# Shaping a minibinder against GrpE

The starting design is a helical minibinder of 68 residues that lies against the helices of its target, Streptomyces GrpE. All structures here, and all changes in binding, come from computation rather than experiment.

Target sequence: MTGSGPQGAELERLRRLVEERTADLQRVKAEYDNYRKRVRRDRLAVREIAVANVVRTLLPALDAVDRACANEPPTPGLREIADSLREQLGSLGLTSFGEVGDPFDPACHDALAHHVSPDRDSLVCSAVLRPGYRLGDHLVRPAHVEVTGPAPPARSPQERDRGVHAPAPADRPPLPAARS

Starting binder: SRREEYRRMFEELAELIDEAIETGSEEDARRAGELLNEIPAEAFADPELKALSAEQLRRFIALLKSMR

Here is the predicted structure of the unmutated complex.
Amino acid sequence: MTGSGPQGAELERLRRLVEERTADLQRVKAEYDNYRKRVRRDRLAVREIAVANVVRTLLPALDAVDRACANEPPTPGLREIADSLREQLGSLGLTSFGEVGDPFDPACHDALAHHVSPDRDSLVCSAVLRPGYRLGDHLVRPAHVEVTGPAPPARSPQERDRGVHAPAPADRPPLPAARS
Amino acid sequence: SRREEYRRMFEELAELIDEAIETGSEEDARRAGELLNEIPAEAFADPELKALSAEQLRRFIALLKSMR
């Protein structure tokens, strides 16, 4: 109930002011809490990028281990090291991708050759020259693949002016194998 | 010997990992990763260096986990 007279009007005004300042403080606190959550999330994202950058420097060593295992049956020592390394990197969230038979996805595959096959209606990875890696959801590097599928659409005259950045034709020789 | 050269590379890697742990910097961790990449696969497969190489790999991964 509102008070009557000047003192009742003043008390009502002060009470309303207190309520308004209290709501203002609650709003500011909510905004600050949301800001703090955003800053923490951004810092975590920066840390993930830093880890991914360091992991990227390691990928050539992983490739070298993979090549050694593929050329000859791995010795028990080499297999143990390879398994340990993959397990430890897997615990960081590192996963590989890029297998023969995968649908081609230009967001994560780099096609180095395109083989035409009338038997297919879409591009598939028909050879994997090097795997791609993700750290969690972050793409660390794309897979290098050869694709097989239908012939590319014919170029229009307008598209000719922008150039074509497609991979080299499928007649490129395969990567060098180990030779004696 | 080639094995002693590889042993020195793993020992240098250990020092770079120590430094990266102390500073906590991405740059120091990247230097450790670059040296790790320069070590030939032959060195990792050497049975006389297995304990040393396995330890440095474990330490490097632990370093990366600490950066997260």

Binder helix 2 runs along the target from A50 to A61, and helix 3 meets target L78 and I81. Helix 4 covers a hydrophobic surface that includes target V54, L58 and L92, while binder K50 and R68 form salt bridges with target E80 and E48, respectively. Each mutant is made from, and compared with, the best binder so far, called the template.

## Helix 2 and the body of helix 4

What happens with A29->V, in binder helix 2?

Prediction: The modelled interaction gets weaker. Alanine rests against target V54, and the branched valine may need more room than is available. The mutant cannot be placed reliably on the target, so crowding is only an inference.

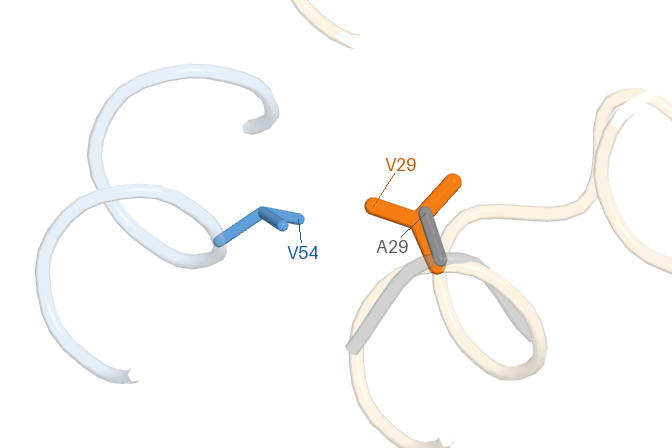
A29->V near target V54, with the mutant laid onto the template's pose (old side chain gray, new one orange, target residues blue). Throughout, dashed lines are the polar contacts of just the one model drawn; the text goes by what most predictions agree on, which may be fewer bonds.

How does A29->R/I61->V fare, changing helices 2 and 4 together?

Prediction: Binding is expected to weaken. Arginine brings a long, charged chain to the spot beside target V54, while valine shortens a side chain that touches target Q88, L89 and L92. Either replacement could be responsible, and no dependable pose shows their new contacts.

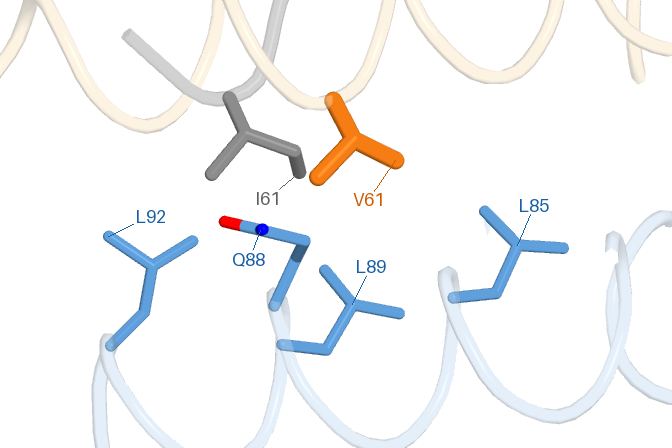
I61->V with target L85, Q88, L89 and L92.

What does S53->P do within helix 4?

Prediction: Computed affinity is lower. Serine only grazes target I81, so there is little contact to lose. Proline lacks the backbone hydrogen that a helix uses for bonding and may distort helix 4, though the mutant's placement is uncertain.

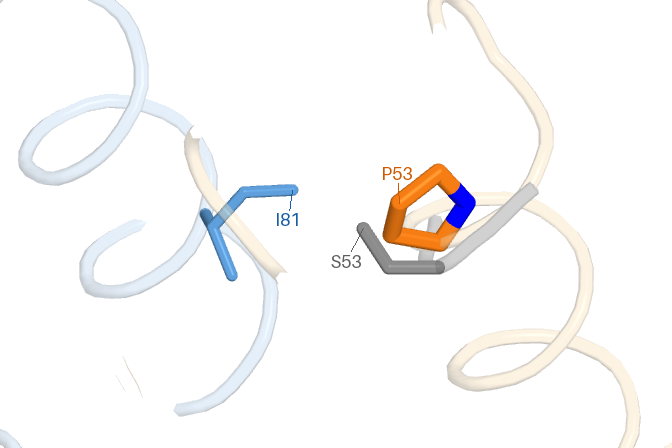
S53->P beside target I81.

## Helix 3 and the binder's C-terminal end

What follows from F44->I, an aliphatic side chain for an aromatic one in helix 3?

Prediction: Modelled binding is about the same, and the starting design remains the template. Phenylalanine leans on target I81. Another hydrophobic residue might serve equally well, but the mutant's pose is too uncertain to show whether isoleucine does.

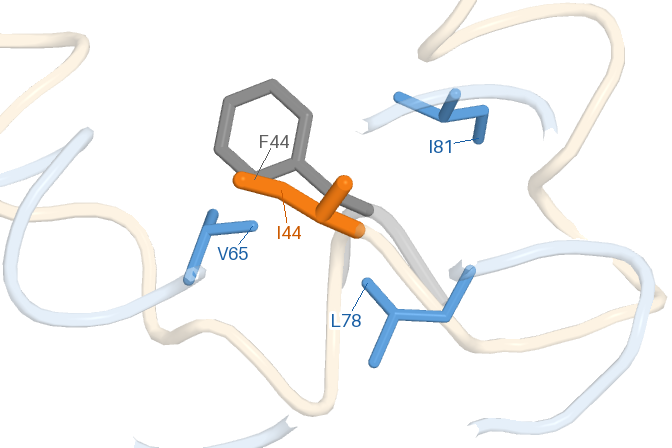
F44->I with target V65, L78 and I81.

And F60->L/R68->Q, in helix 4 and the tail beyond it?

Prediction: The pair is predicted to weaken binding. Binder F60 covers target V54 and L58. Binder R68 pairs with target E48, touches target V51 and L92, and hydrogen bonds to the latter's backbone. Leucine offers less surface and glutamine has no charge, so either loss could matter. Where this mutant sits is unresolved.

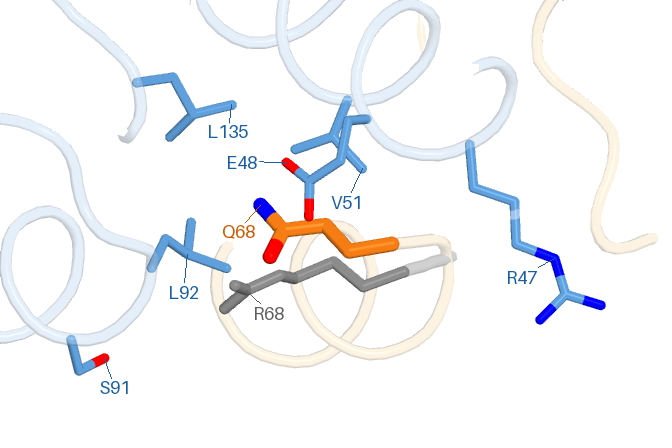
R68->Q, laid onto the template's pose, among target residues including E48, V51 and L92.

What comes of K65->R, exchanging positive residues late in helix 4?

Prediction: The modelled interaction gets stronger, and this mutant becomes the template. Like lysine, arginine hydrogen bonds to target S91 and lies against target L92. Elsewhere, binder E26 gains packing against target N53. Arginine's broad, flat tip may make the same local contacts with better geometry, but the contacts alone do not establish why it helps.

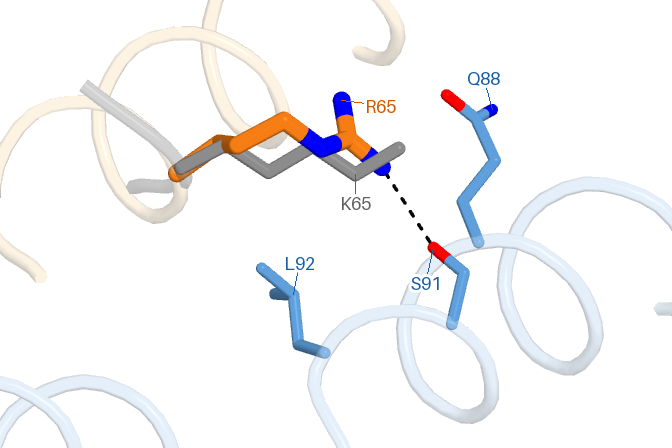
K65->R with target Q88, S91 and L92.

How does the design respond to A41->V in helix 3?

Prediction: Computed affinity is much higher, and V41 joins R65 in the template. Alanine reaches only target L78. Valine keeps that contact and extends to target A64 and V65, spanning nonpolar side chains on both sides of the target's loop. Its added methyl groups probably fill space that alanine leaves open, burying hydrophobic surface with little flexibility to give up.

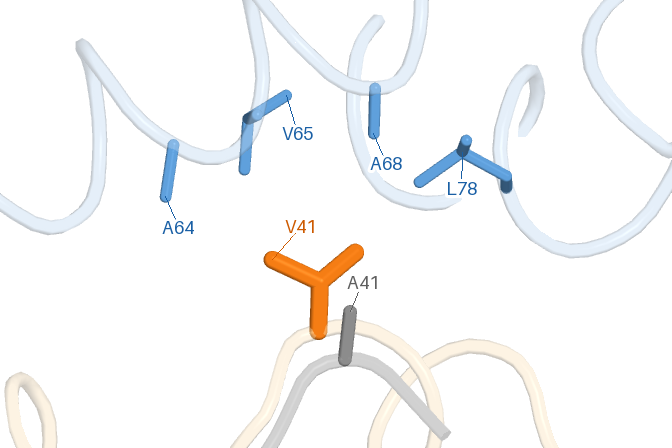
A41->V with target A64, V65, A68 and L78.

## The middle of helix 2

What is the effect of the neighbouring replacements G33->A/E34->N?

Prediction: Binding is predicted to strengthen, and both are carried forward. Glycine hardly reaches target T57 and L58, whereas alanine settles against T57. At binder position 34, asparagine largely gives up glutamate's contact with that same threonine. Binder N37 gains a hydrogen bond to the backbone of target T57, while binder R30, N37 and M67 lose packing against target T57, A61 and V54, respectively. Alanine may steady the helix and improve the fit, but neither replacement is tested alone, so the credit belongs to the pair.

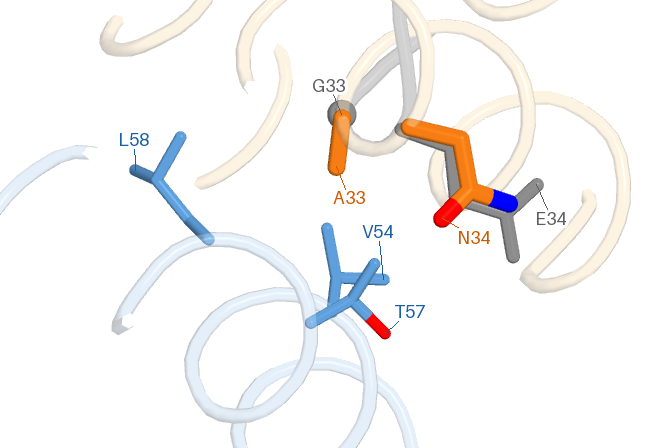
G33->A/E34->N with target V54, T57 and L58.

## The ends of the interface

What if the replacement is M67->E, at the end of helix 4?

Prediction: Modelled binding is far weaker, so methionine stays. It lies against target A50 and V51, whereas glutamate keeps no consistent contact and the binder adopts a different pose. Those nonpolar target residues cannot compensate a carboxylate for the water it would shed, which plausibly disfavors the original arrangement.

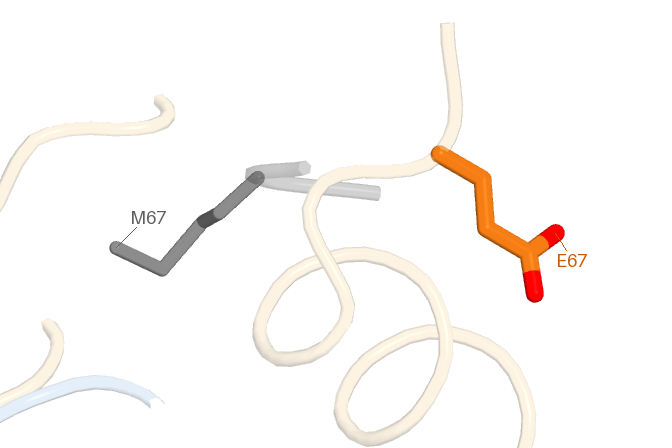
M67->E, with the template binder laid onto the mutant's pose.

How does glutamate fare in helix 3, as A45->E?

Prediction: Expected affinity hardly moves, and the template keeps alanine. Glutamate preserves the contact with target L78 and adds a hydrogen bond to T75 in the target's loop. That bond may simply replace one with water, bringing little net benefit.

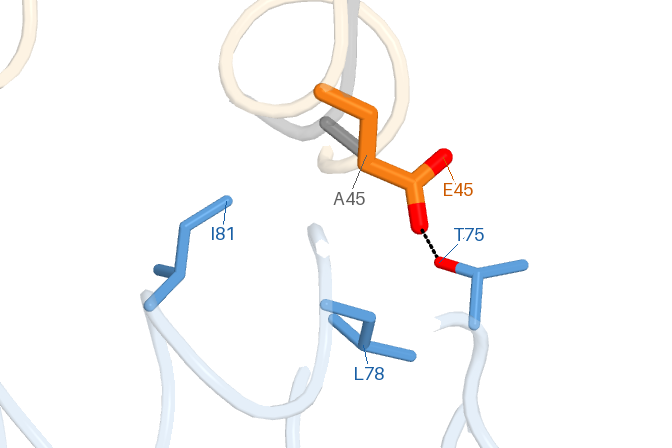
A45->E with target T75, L78 and I81.

What about R68->M, at the binder's last residue?

Prediction: The modelled interaction is essentially unchanged, and arginine is retained. In this template, R68 has its salt bridge to target E48 and hydrogen bonds with target R47 and L92. Methionine gives these up, keeps the packing against target L92 and adds target V51, while binder M67 loses contact with target A50. Nonpolar contact may offset the missing polar bonds, so the salt bridge appears dispensable here.

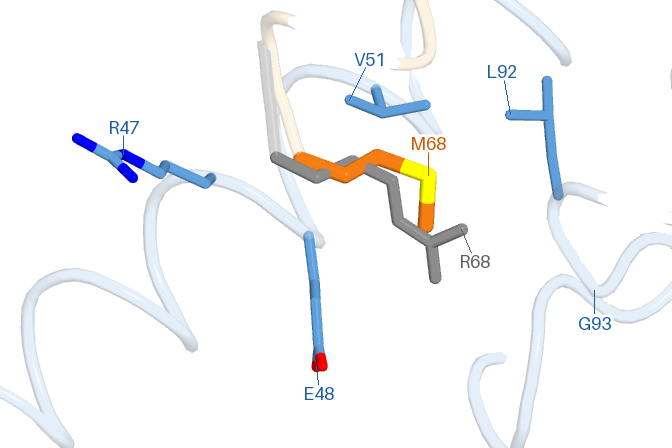
R68->M among target residues including R47, E48, V51 and L92.

## Along the face of helix 2

What does A29->L do in the current template?

Prediction: Computed binding is weaker. Leucine touches target V54 just as alanine does, and binder A33 gains contact with target L58. However, binder E26, R30 and M67 lose packing against target N53, V54 and A50, respectively. The larger side chain may hold its neighbours off the surface, a reading consistent with the valine and arginine mutants at this position.

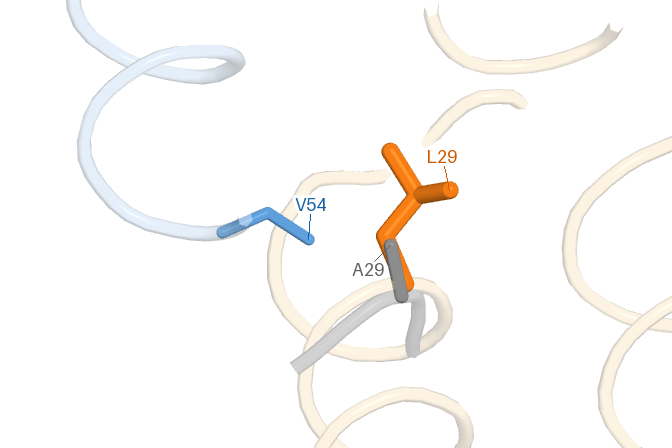
A29->L beside target V54.

And the opposite exchange farther along the helix, L36->A?

Prediction: Modelled affinity stays about level, and the template is unchanged. Leucine rests on target L58, which alanine scarcely reaches. Meanwhile binder A33 picks up target L58, and binder L57 meets target S84 and Q88. These adjustments may make up for the missing bulk.

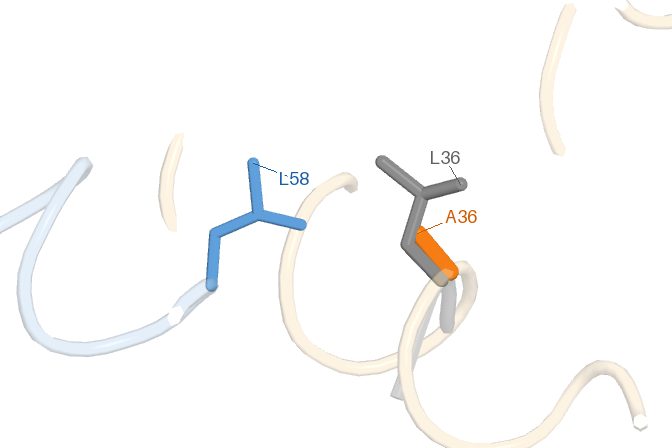
L36->A beside target L58.

What happens when E26->Q turns an acid into an amide early in helix 2?

Prediction: This is predicted to weaken binding greatly. Glutamine still touches target A50 and hydrogen bonds to target N53, losing only the packing against N53. So small a difference does not explain so large an effect. Glutamate's negative charge may matter in a way the contacts do not reveal.

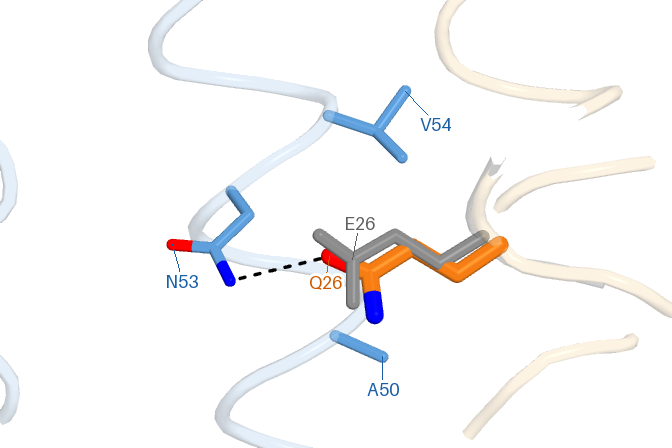
E26->Q with target A50, N53 and V54.

How does E26->D/F44->Y turn out, with a shorter acid in helix 2 and an added hydroxyl in helix 3?

Prediction: Computed affinity is much lower, and neither replacement is kept. Aspartate holds on to target A50 but loses both the hydrogen bond and the packing with target N53. Tyrosine, like phenylalanine, contacts target I81. Elsewhere, binder N37 and V41 lose packing against target P60 and V65, respectively. Position 26 may need reach as well as charge, although the tyrosine could also contribute to the loss.

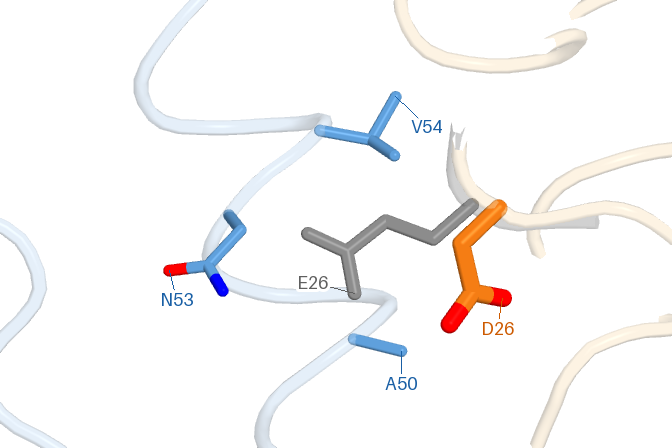
E26->D with target A50, N53 and V54.

What results from R30->H, one turn along helix 2 from position 26?

Prediction: The modelled interaction is about as strong as before, so arginine remains. Histidine keeps arginine's contact with target V54, adds target N53 and hydrogen bonds to target T57. In exchange, binder E26 loses its packing against target N53, and binder N37 its hydrogen bond to the backbone of target T57. The gains and losses appear to cancel.

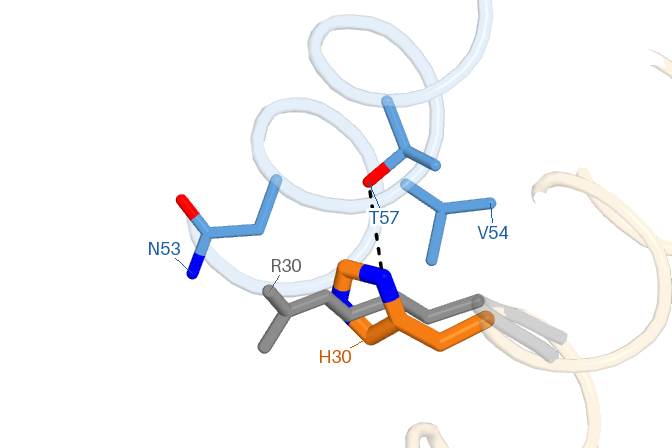
R30->H with target N53, V54 and T57.

## The whole interface

The best design carries G33->A/E34->N/A41->V/K65->R. Its predicted binding is far stronger than that of the starting design, and its interface is modelled with confidence.

Final binder: SRREEYRRMFEELAELIDEAIETGSEEDARRAANLLNEIPVEAFADPELKALSAEQLRRFIALLRSMR

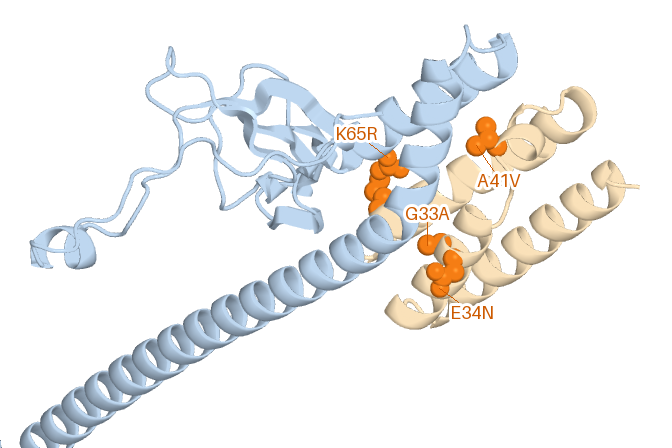
The final complex, with the target pale blue, the binder pale orange and the side chains that differ from the start as orange spheres.

What does GrpE want from a binder? The predictions favor hydrophobic side chains sized to their sites. The clearest case is valine at binder position 41, which reaches target A64, V65 and L78. Binder position 29, facing target V54, does best with little alanine. On helix 4, binder F60, I61, L64 and M67 cover the surface around target V51, V54, L89 and L92, although only M67 is tested on its own.

Around that surface, the predictions favor glutamate at binder position 26 for target N53, arginine at 65 for target S91, and the binder pair A33 and N34 beside target T57. Binder positions 30, 36, 44, 45 and 68 each tolerate the single replacement tried, and an extra hydrogen bond at 30 or 45 brings no predicted gain.

The predictions argue against extra bulk at binder position 29, proline at 53 within helix 4, and a negative charge at 67 facing target A50 and V51. They also favor keeping the charge of binder E26 and, less certainly, its full length.